The target is ribose-phosphate pyrophosphokinase 1 (prs1) from Archaeoglobus fulgidus.

Target sequence: MVILVGGTNGLMALKVAKISGLPLCYSHVDRYPDGEKYFRFASNIDGEDVVIFNSMHPNPDEIIFETLLIAETAYSNGARSVTCVFPYFAYARSLDTVKGEALPIKTVVKVLKAAGVKKIITVDFHLQENVFGVEHVDLTGMEKLAEYCLEEFSDSFTVLAPDEKAAFWAEKFAAKANCDVVALRKIRIDAENVIIDDLRTGVEGDVVIVDDIVSTGGTVCQAARIAKRAGARRVFVACTHAILARDAMMRILESGIEDIVSTDTILSPVSHVSVADVIASALS

Starting binder: SPEDKIEELLQLIEKLIDRIEKLAEKIKGDPRELLKEISELAEAISRLFDELSKLGNPDIAEEVLQLAEAILDLFEEISRLARQGSPEKLRDKIKRLAELIQTLADKLEQLS

A model of the two together, with the target as the first chain:
């Protein structure tokens, strides 16, 4: 079994290799003058099980194509199997579509399978179900995030899920933190606007808002305002995948959120919690 | 070409150091601008480590991991200090960040 460092989040691959003791497989990656991708293995992978590491952020389409190219090239060079580790897996927004709308997760899964990917490993996969048609192991960063929040944010807090779907991750987090969970309900007004329903009861003390993904920060900022109105002392955010659009960090801090932490599935100013040991254990 | 990749990385490092030095100029300015620059710096550091991880050299990989851990720890501290508004401590940390990234550049030049 050898680890191939993909185009993104190479530090995750290096950390996992160090923790697991698995050897690294090296490659040369470049572009032709016209922009086409070039790939070649620099290590002998004949007879090996190849594990490809790639996070699908910030350029998911390029990373998906790169992964297909690497997988096909691995088999052409005698690889026994290809496993993909996607610490962040894009295109997992919804399984529901309107007429004429693409369902990109279906396309992504189809091409990964066609390239011969045998197993997919993710961390806190958004859809919460197996859509892959191959072996899928979904790992969680929620226990590691809970440990961090207990050590660095507060020794006692309520967990707030900003919507009903986030309750799934918030409950995993809260089980480790041994605390209560409150979930807010989203009320969609239109395609771009969502209102989070108010809390039915007050909350006292510290609150940690928990979700798998924080992108623009709008949802967590709304949840923080609701928590503050309900009596929260300090409000924090913990998420697995901090996408953080350019102004999300300022928006989050200006909303009265005391601090935010994420895992290292996406590198950011807040990616203080490593999941490399969780991933390494899944490869053993 | 490996030499072409190292030259591209050295150019990326040069731009990164320039951004870090400009960050020091913003310490006493608008906090919104300081935090925006820190976010953009995070993106630049991420790109640097992605490219370094792909060089196909085991000795580079171990050195990258050690330096990356030190650089990210220091960057996390800088990000926290920026939110706290501690200009004396922040300036010293920014200087050390530039020094660590320059150390990475020096190691890449030795390998080219």
């Amino acid at each position: 079994m050898v680890i191939l460092v993909g185009g993104t989040n190479g530090l995750m691959a290096l950390k996992v290799a160090k923790i697991s003791g698995l050897p690294l497989c090296y490659s040369h990656v470049d572009r032709y003058p016209d922009g086409e991708k070039y790939f070649r293995f620099a290590s002998n992978i004949d007879g090996e099980d190849v594990v490809i590491f790639n996070s699908m952020h910030p350029n998911p389409d390029e990373i998906i194509f790169e992964t297909l190219l690497i997988a096909e090239t691995a088999y052409s060079n005698g690889a026994r199997s290809v496993t993909c580790v996607f610490p962040y897996f894009a295109y997992a927004r919804s399984l529901d579509t309107v007429k004429g709308e693409a369902l990109p997760i279906k396309t992504v899964v189809k091409v990964l399978k066609a390239a011969g990917v045998k197993k997919i490993i993710t961390v806190d996969f958004h859809l919460q179900e197996n859509v892959f048609g191959v072996e899928h192991v979904d790992l969680t960063g929620m226990e590691k995030l809970a440990e961090y929040c207990l050590e660095e944010f507060s020794d006692s807090f309520t967990v707030l899920a900003p919507d009903e779907k986030a309750a799934f991750w918030a409950e995993k987090f809260a089980a480790k933190a041994n605390c209560d969970v409150v979930a807010l309900r989203k009320i969609r007004i239109d395609a771009e606007n969502v209102i989070i329903d108010d809390l039915r009861t007050g909350v006292e003390g510290d609150v940690v808002i928990v979700d798998d993904i924080v992108s623009t920060g709008g949802t967590v900022c709304q949840a923080a305002r609701i928590a503050k109105r309900a009596g929260a002392r300090r409000v924090f955010v913990a998420c697995t995948h901090a996408i953080l659009a350019r102004d999300a960090m300022m928006r989050i801090l200006e909303s009265g959120i005391e601090d935010i932490v994420s895992t290292d599935t996406i590198l950011s100013p807040v990616s203080h919690v490593s999941v490399a040991d969780v991933i390494a254990s899944a490869l053993s | 070409s490996p030499e072409d990749k190292i030259e591209e990385l050295l150019q990326l490092i040069e731009k990164l150091i320039d951004r870090i030095e400009k960050l020091a100029e913003k310490i006493k300015g608008d906090p919104r601008e300081l935090l925006k620059e820190i976010s953009e710096l995070a993106e630049a550091i991420s790109r640097l480590f992605d490219e370094l991880s792909k060089l196909g050299n085991p000795d580079i990989a171990e050195e990258v991991l050690q330096l990356a851990e030190a650089i990210l720890d220091l960057f996390e501290e800088i990000s926290r200090l920026a939110r706290q508004g501690s200009p004396e401590k922040l300036r010293d940390k920014i200087k050390r960040l530039a020094e660590l990234i320059q150390t990475l550049a020096d190691k890449l030049e030795q390998l080219s």

However plausible, the structures and binding effects described here are computed, not measured.

## Variant 1

Q: Binder K5 grazes target V29, R32 pairs with E254, S53 meets G10 and L14, F75 touches P269, and E76 hydrogen-bonds to H272. What does K5F+R32Q+S53Y+F75M+E76K do?

A: It ranks worse, so the starting design stays. Y53 reaches target V5 and K76 pairs with D259, but the binder shifts. Losing the E254 salt bridge and binder D50's hydrogen bonds to the target backbone may outweigh those additions.

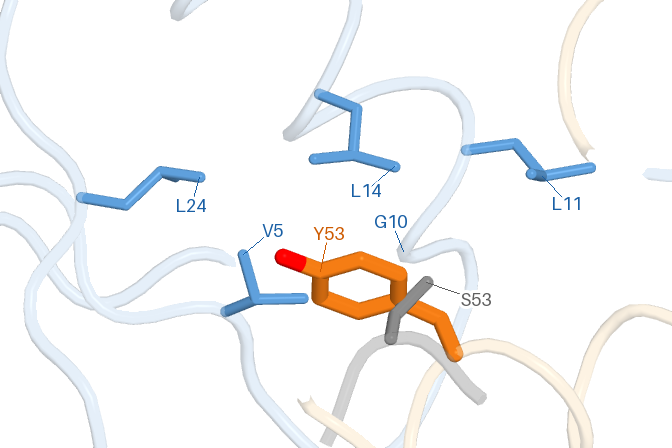
S53Y near target V5, G10, L11 and L14, with the old side chain gray, the new one orange and target residues blue. Each close-up shows one of several predicted models, with close polar atoms joined by dashes; the discussion ignores those that don't recur across predictions.

## Variant 2

Q: Binder R32 contacts target M250 and E254, and A42 meets S268 and P269. Binder P31, I38 and E40 skim M250, P269 and R246, respectively. How does P31W+R32I+I38L+E40Q+A42I fare?

A: It is a large predicted loss and is dropped. No reliable binding arrangement emerges, so contacts cannot identify the cause.

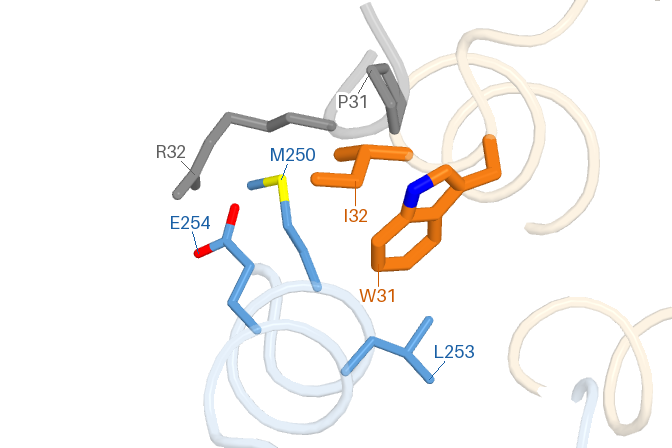
R32I and P31W beside target M250, L253 and E254.

## Variant 3

Q: Binder K36 has no lasting contact, S39 and S79 brush target P269, S46 touches L267, and S53 meets G10 and L14. What follows from K36M+S39Y+S46Y+S53L+S79Y?

A: A large predicted gain makes this the best design so far. The binder shifts, with Y39 and Y46 packing against target L244 and S268, respectively, and hydrogen-bonding to their backbones. L53 adds target V5, Y79 meets M249, and M36 grazes M250. Larger side chains probably fill space the serines left empty, though no single mutation can take the credit.

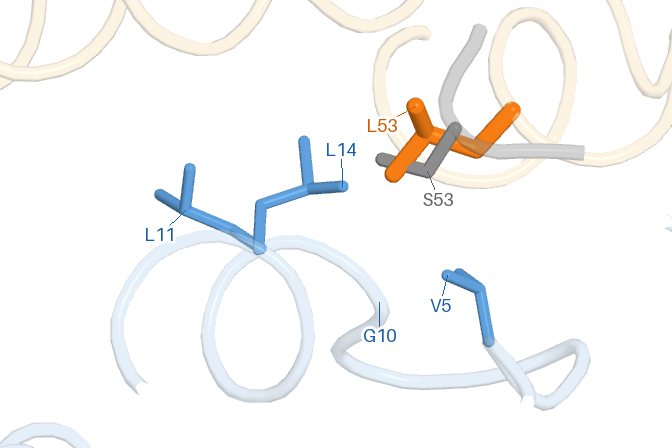
S53L among target V5, G10, L11 and L14.

## Variant 4

Q: Binder M36 lightly touches target M250, while K107 has no steady partner. Does M36K+K107L matter?

A: The ranking hardly moves, and neither mutation is kept. K36 only skims target D247 and M250, and L107 finds no partner, suggesting that both positions are peripheral.

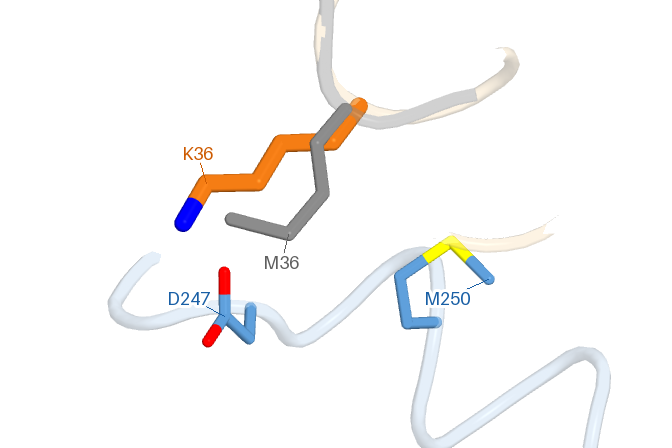
M36K near target D247 and M250.

## Variant 5

Q: Binder D50 hydrogen-bonds to the backbone of target N9 and G10, and K54 lies against G7 and V29. What about D50W+K54D?

A: The pair is expected to reduce affinity greatly and is discarded. In a shifted complex, W50 contacts target G6, G10 and L11, while D54 trades a backbone bond with V29 for one with H28. Tryptophan cannot accept hydrogen bonds as aspartate does, a plausible cost, although the charge reversal at 54 may also contribute.

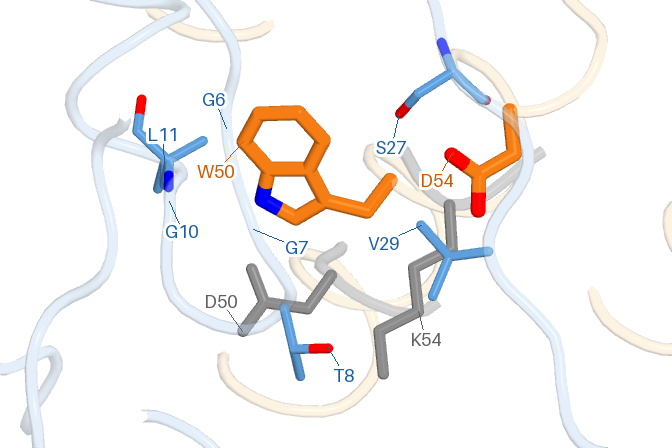
D50W and K54D near target G6, G7, T8, G10, L11 and V29.

## Variant 6

Q: Binder G56, in a loop, shares a backbone hydrogen bond with target S27, and Y79 rests on M249. How does G56Y+Y79W compare?

A: It is computed to be unfavorable and is set aside. Y56 spreads over target Y26, S27, H28 and A42, and W79 adds L253 and P269. However, the backbone pairing with target S27 and V29 disappears, which the extra packing may not repay.

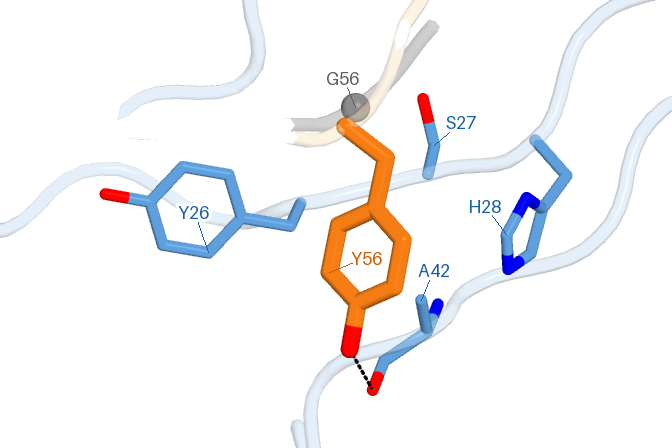
G56Y beside target Y26, S27, H28 and A42.

## Variant 7

Q: Binder L35 leans on target M250, which M36 only brushes. What comes of L35M+M36K?

A: It ranks better and becomes the best design so far. M35 still meets target M250, K36 has no stable contact, and binder Y79 gains a hydrogen bond to D259. Flexible methionine may fit this setting more comfortably, but the contacts offer no clear explanation.

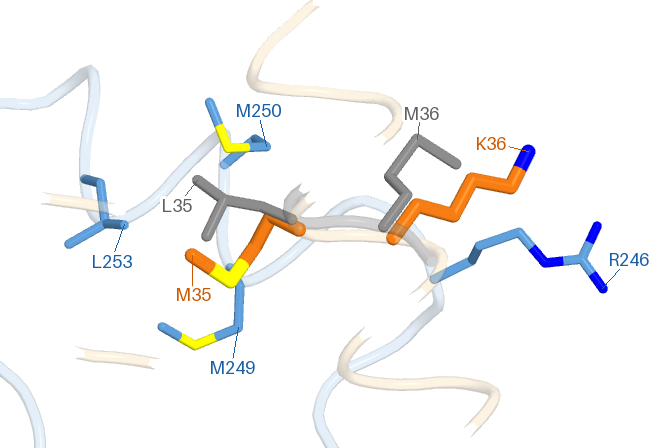
L35M and M36K near target R246, M249, M250 and L253.

## Variant 8

Q: Binder M35 touches target M250, and R80 hydrogen-bonds to target Y148. What is the effect of M35L+R80Q?

A: The result is a predicted loss, and the pair is not kept. L35 moves to target L253, and Q80 scarcely reaches D259. The cost may be indirect, since binder Y39 and Y79 lose packing on L244 and M249, and E76 loses its bond to H272.

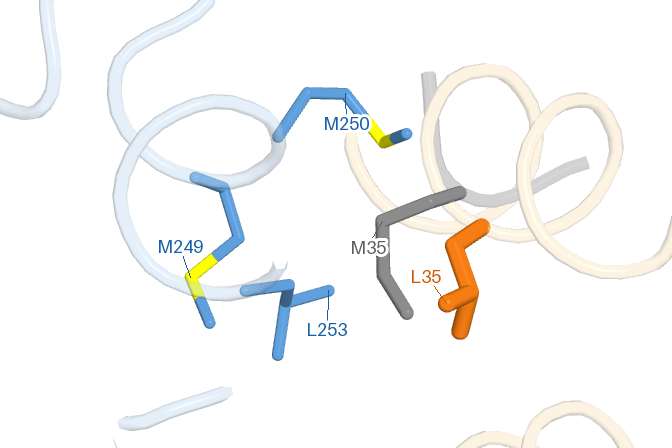
M35L beside target M249, M250 and L253.

## Variant 9

Q: Binder M35 meets target M250, E43 lacks a steady contact, and Y79 touches M249 and V270 while bonding to D259. Where does M35L+E43M+Y79F rank?

A: About level with the best design so far, which stays. L35 keeps target M250, M43 reaches L267 and S268, and F79 meets M249, M250 and L253. New nonpolar packing may balance the lost hydrogen bonds to target D259 and Y148.

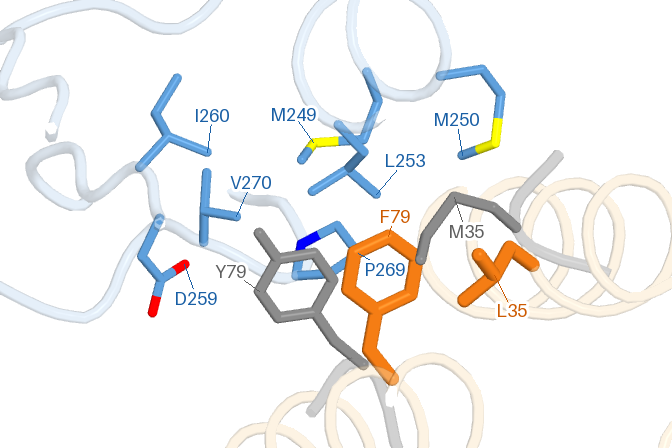
Y79F and M35L near target M249, M250, L253 and D259.

## Variant 10

Q: With binder M35 on target M250 and E43 unengaged, what does M35L+E43M alone do?

A: Predicted affinity is essentially unchanged, so nothing carries forward. L35 holds target M250 and M43 touches S268, perhaps offsetting binder Y79's lost contacts with D259 and V270.

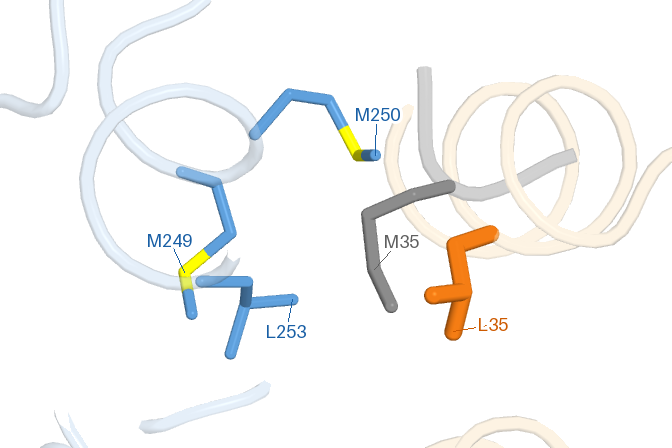
M35L with target M249, M250 and L253.

## Variant 11

Q: Binder Y39 lies on target L244, M249 and P269, M35 meets M250, and Y79 and R80 bond to D259 and Y148. What happens with M35L+Y39F+Y79F+R80Q?

A: It is computed to be neutral and is not adopted. L35 and F39 retain their partners, F79 touches target M249, L253, P269 and V270, and Q80 bonds to D259. The rings at 39 and 79 seem to matter more than their hydroxyls.

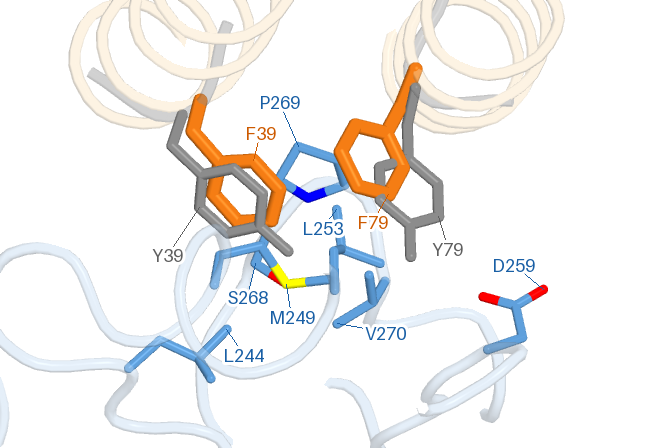
Y79F and Y39F among target L244, M249, L253, P269 and V270.

## Variant 12

Q: Binder E43 has no regular partner, while Y79 contacts target M249, V270 and D259. How does E43M+Y79F do with M35 retained?

A: A slight predicted gain makes it the best design so far. M43 rests on target L267 and S268, and F79 on M249, M250, L253 and P269. These largely nonpolar surfaces probably suit hydrophobic partners. Variant 9 differs only by having L35, hinting at a small advantage for methionine in this setting.

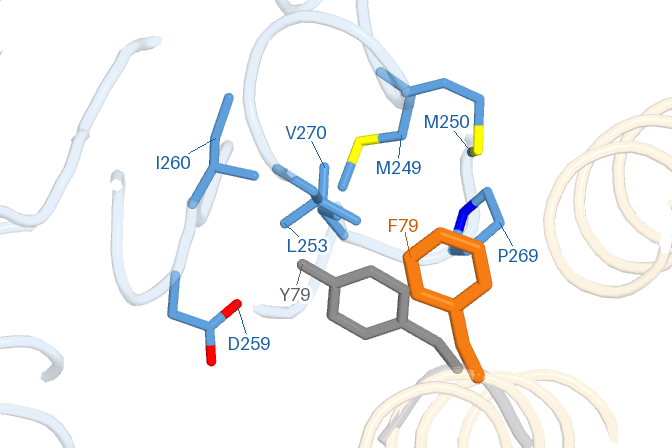
Y79F near target M249, M250, L253, D259 and P269.

## Variant 13

Q: Binder M35 sits against target M250, while F75 and R80 now lack lasting contacts. What does M35L+F75L+R80Q bring?

A: It is expected to enhance affinity slightly, and all three mutations carry forward. L35 keeps target M250, while L75 and Q80 remain unengaged. The benefit may be indirect, as binder Y46 regains its bond to the S268 backbone. M35L+R80Q ranks worse in variant 8, but here R80 has no bond to target Y148 to lose.

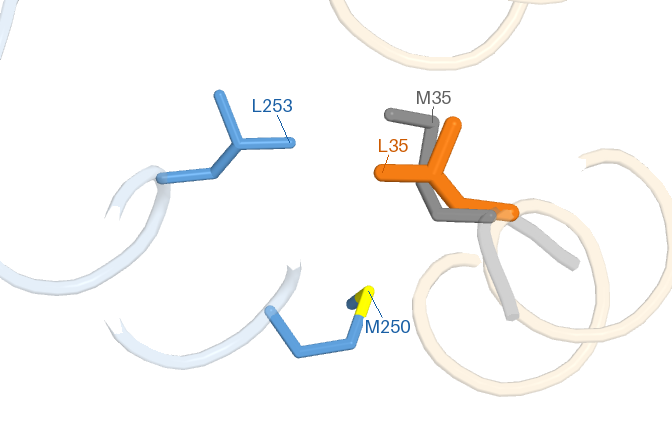
M35L next to target M250 and L253.

## Variant 14

Q: Binder Y39 covers target L244, M249 and P269, and K54 touches G6 and bonds through its backbone to H28 and V29. How does Y39L+K54N turn out?

A: It ranks about the same and is not retained. L39 keeps target M249 and P269, and N54 preserves both backbone bonds, which may explain why smaller side chains are tolerated.

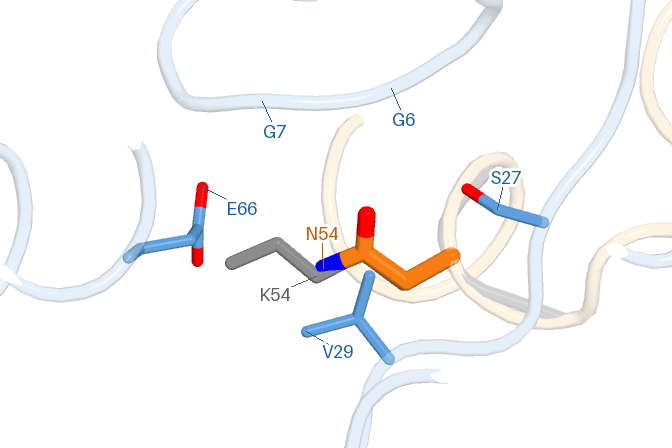
K54N near target G6, G7, S27, V29 and E66.

## What the target wants

Variant 13 is the best overall and ranks far better than the start, from which it differs by S39Y+E43M+S46Y+S53L+F75L+S79F+R80Q.

Final binder: SPEDKIEELLQLIEKLIDRIEKLAEKIKGDPRELLKEIYELAMAIYRLFDELLKLGNPDIAEEVLQLAEAILDLLEEIFQLARQGSPEKLRDKIKRLAELIQTLADKLEQLS

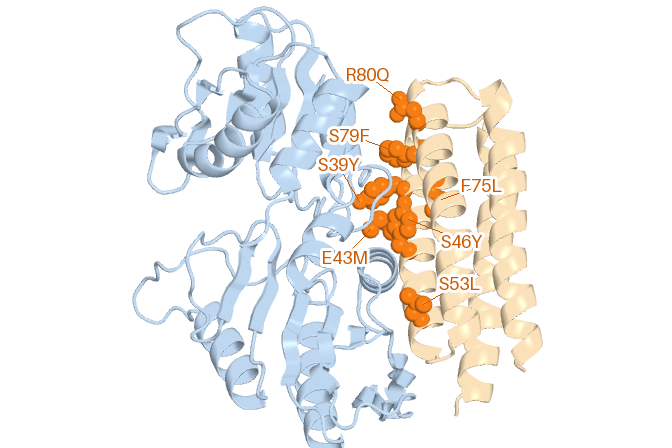
The final complex, with the target pale blue, the binder pale orange and side chains that differ from the start as orange spheres.

The predictions favor substantial hydrophobic side chains in place of the binder's interface serines. That means tyrosine at 46 against target L267 and S268, leucine at 53 against V5 and L14, and tyrosine or phenylalanine at 39 and 79 around M249 and P269. Leucine also appears tolerated at 39. Binder position 35 takes leucine or methionine against target M250, depending on the surrounding sequence, and methionine at 43 offers at most a small benefit.

They also favor keeping the binder's polar anchors: D50 at the backbone of target N9 and G10, the backbones of 54 and G56 along target V29 and S27, and R32 and R83 opposite the acidic E254 and D259. Combinations that replace R32, or put bulky rings at 50 or 56, rank worse, though none of these mutations is tested alone. The main thing to avoid appears to be extra bulk that breaks the hydrogen bonds to the target's N9–G10 loop or S27–V29 strand.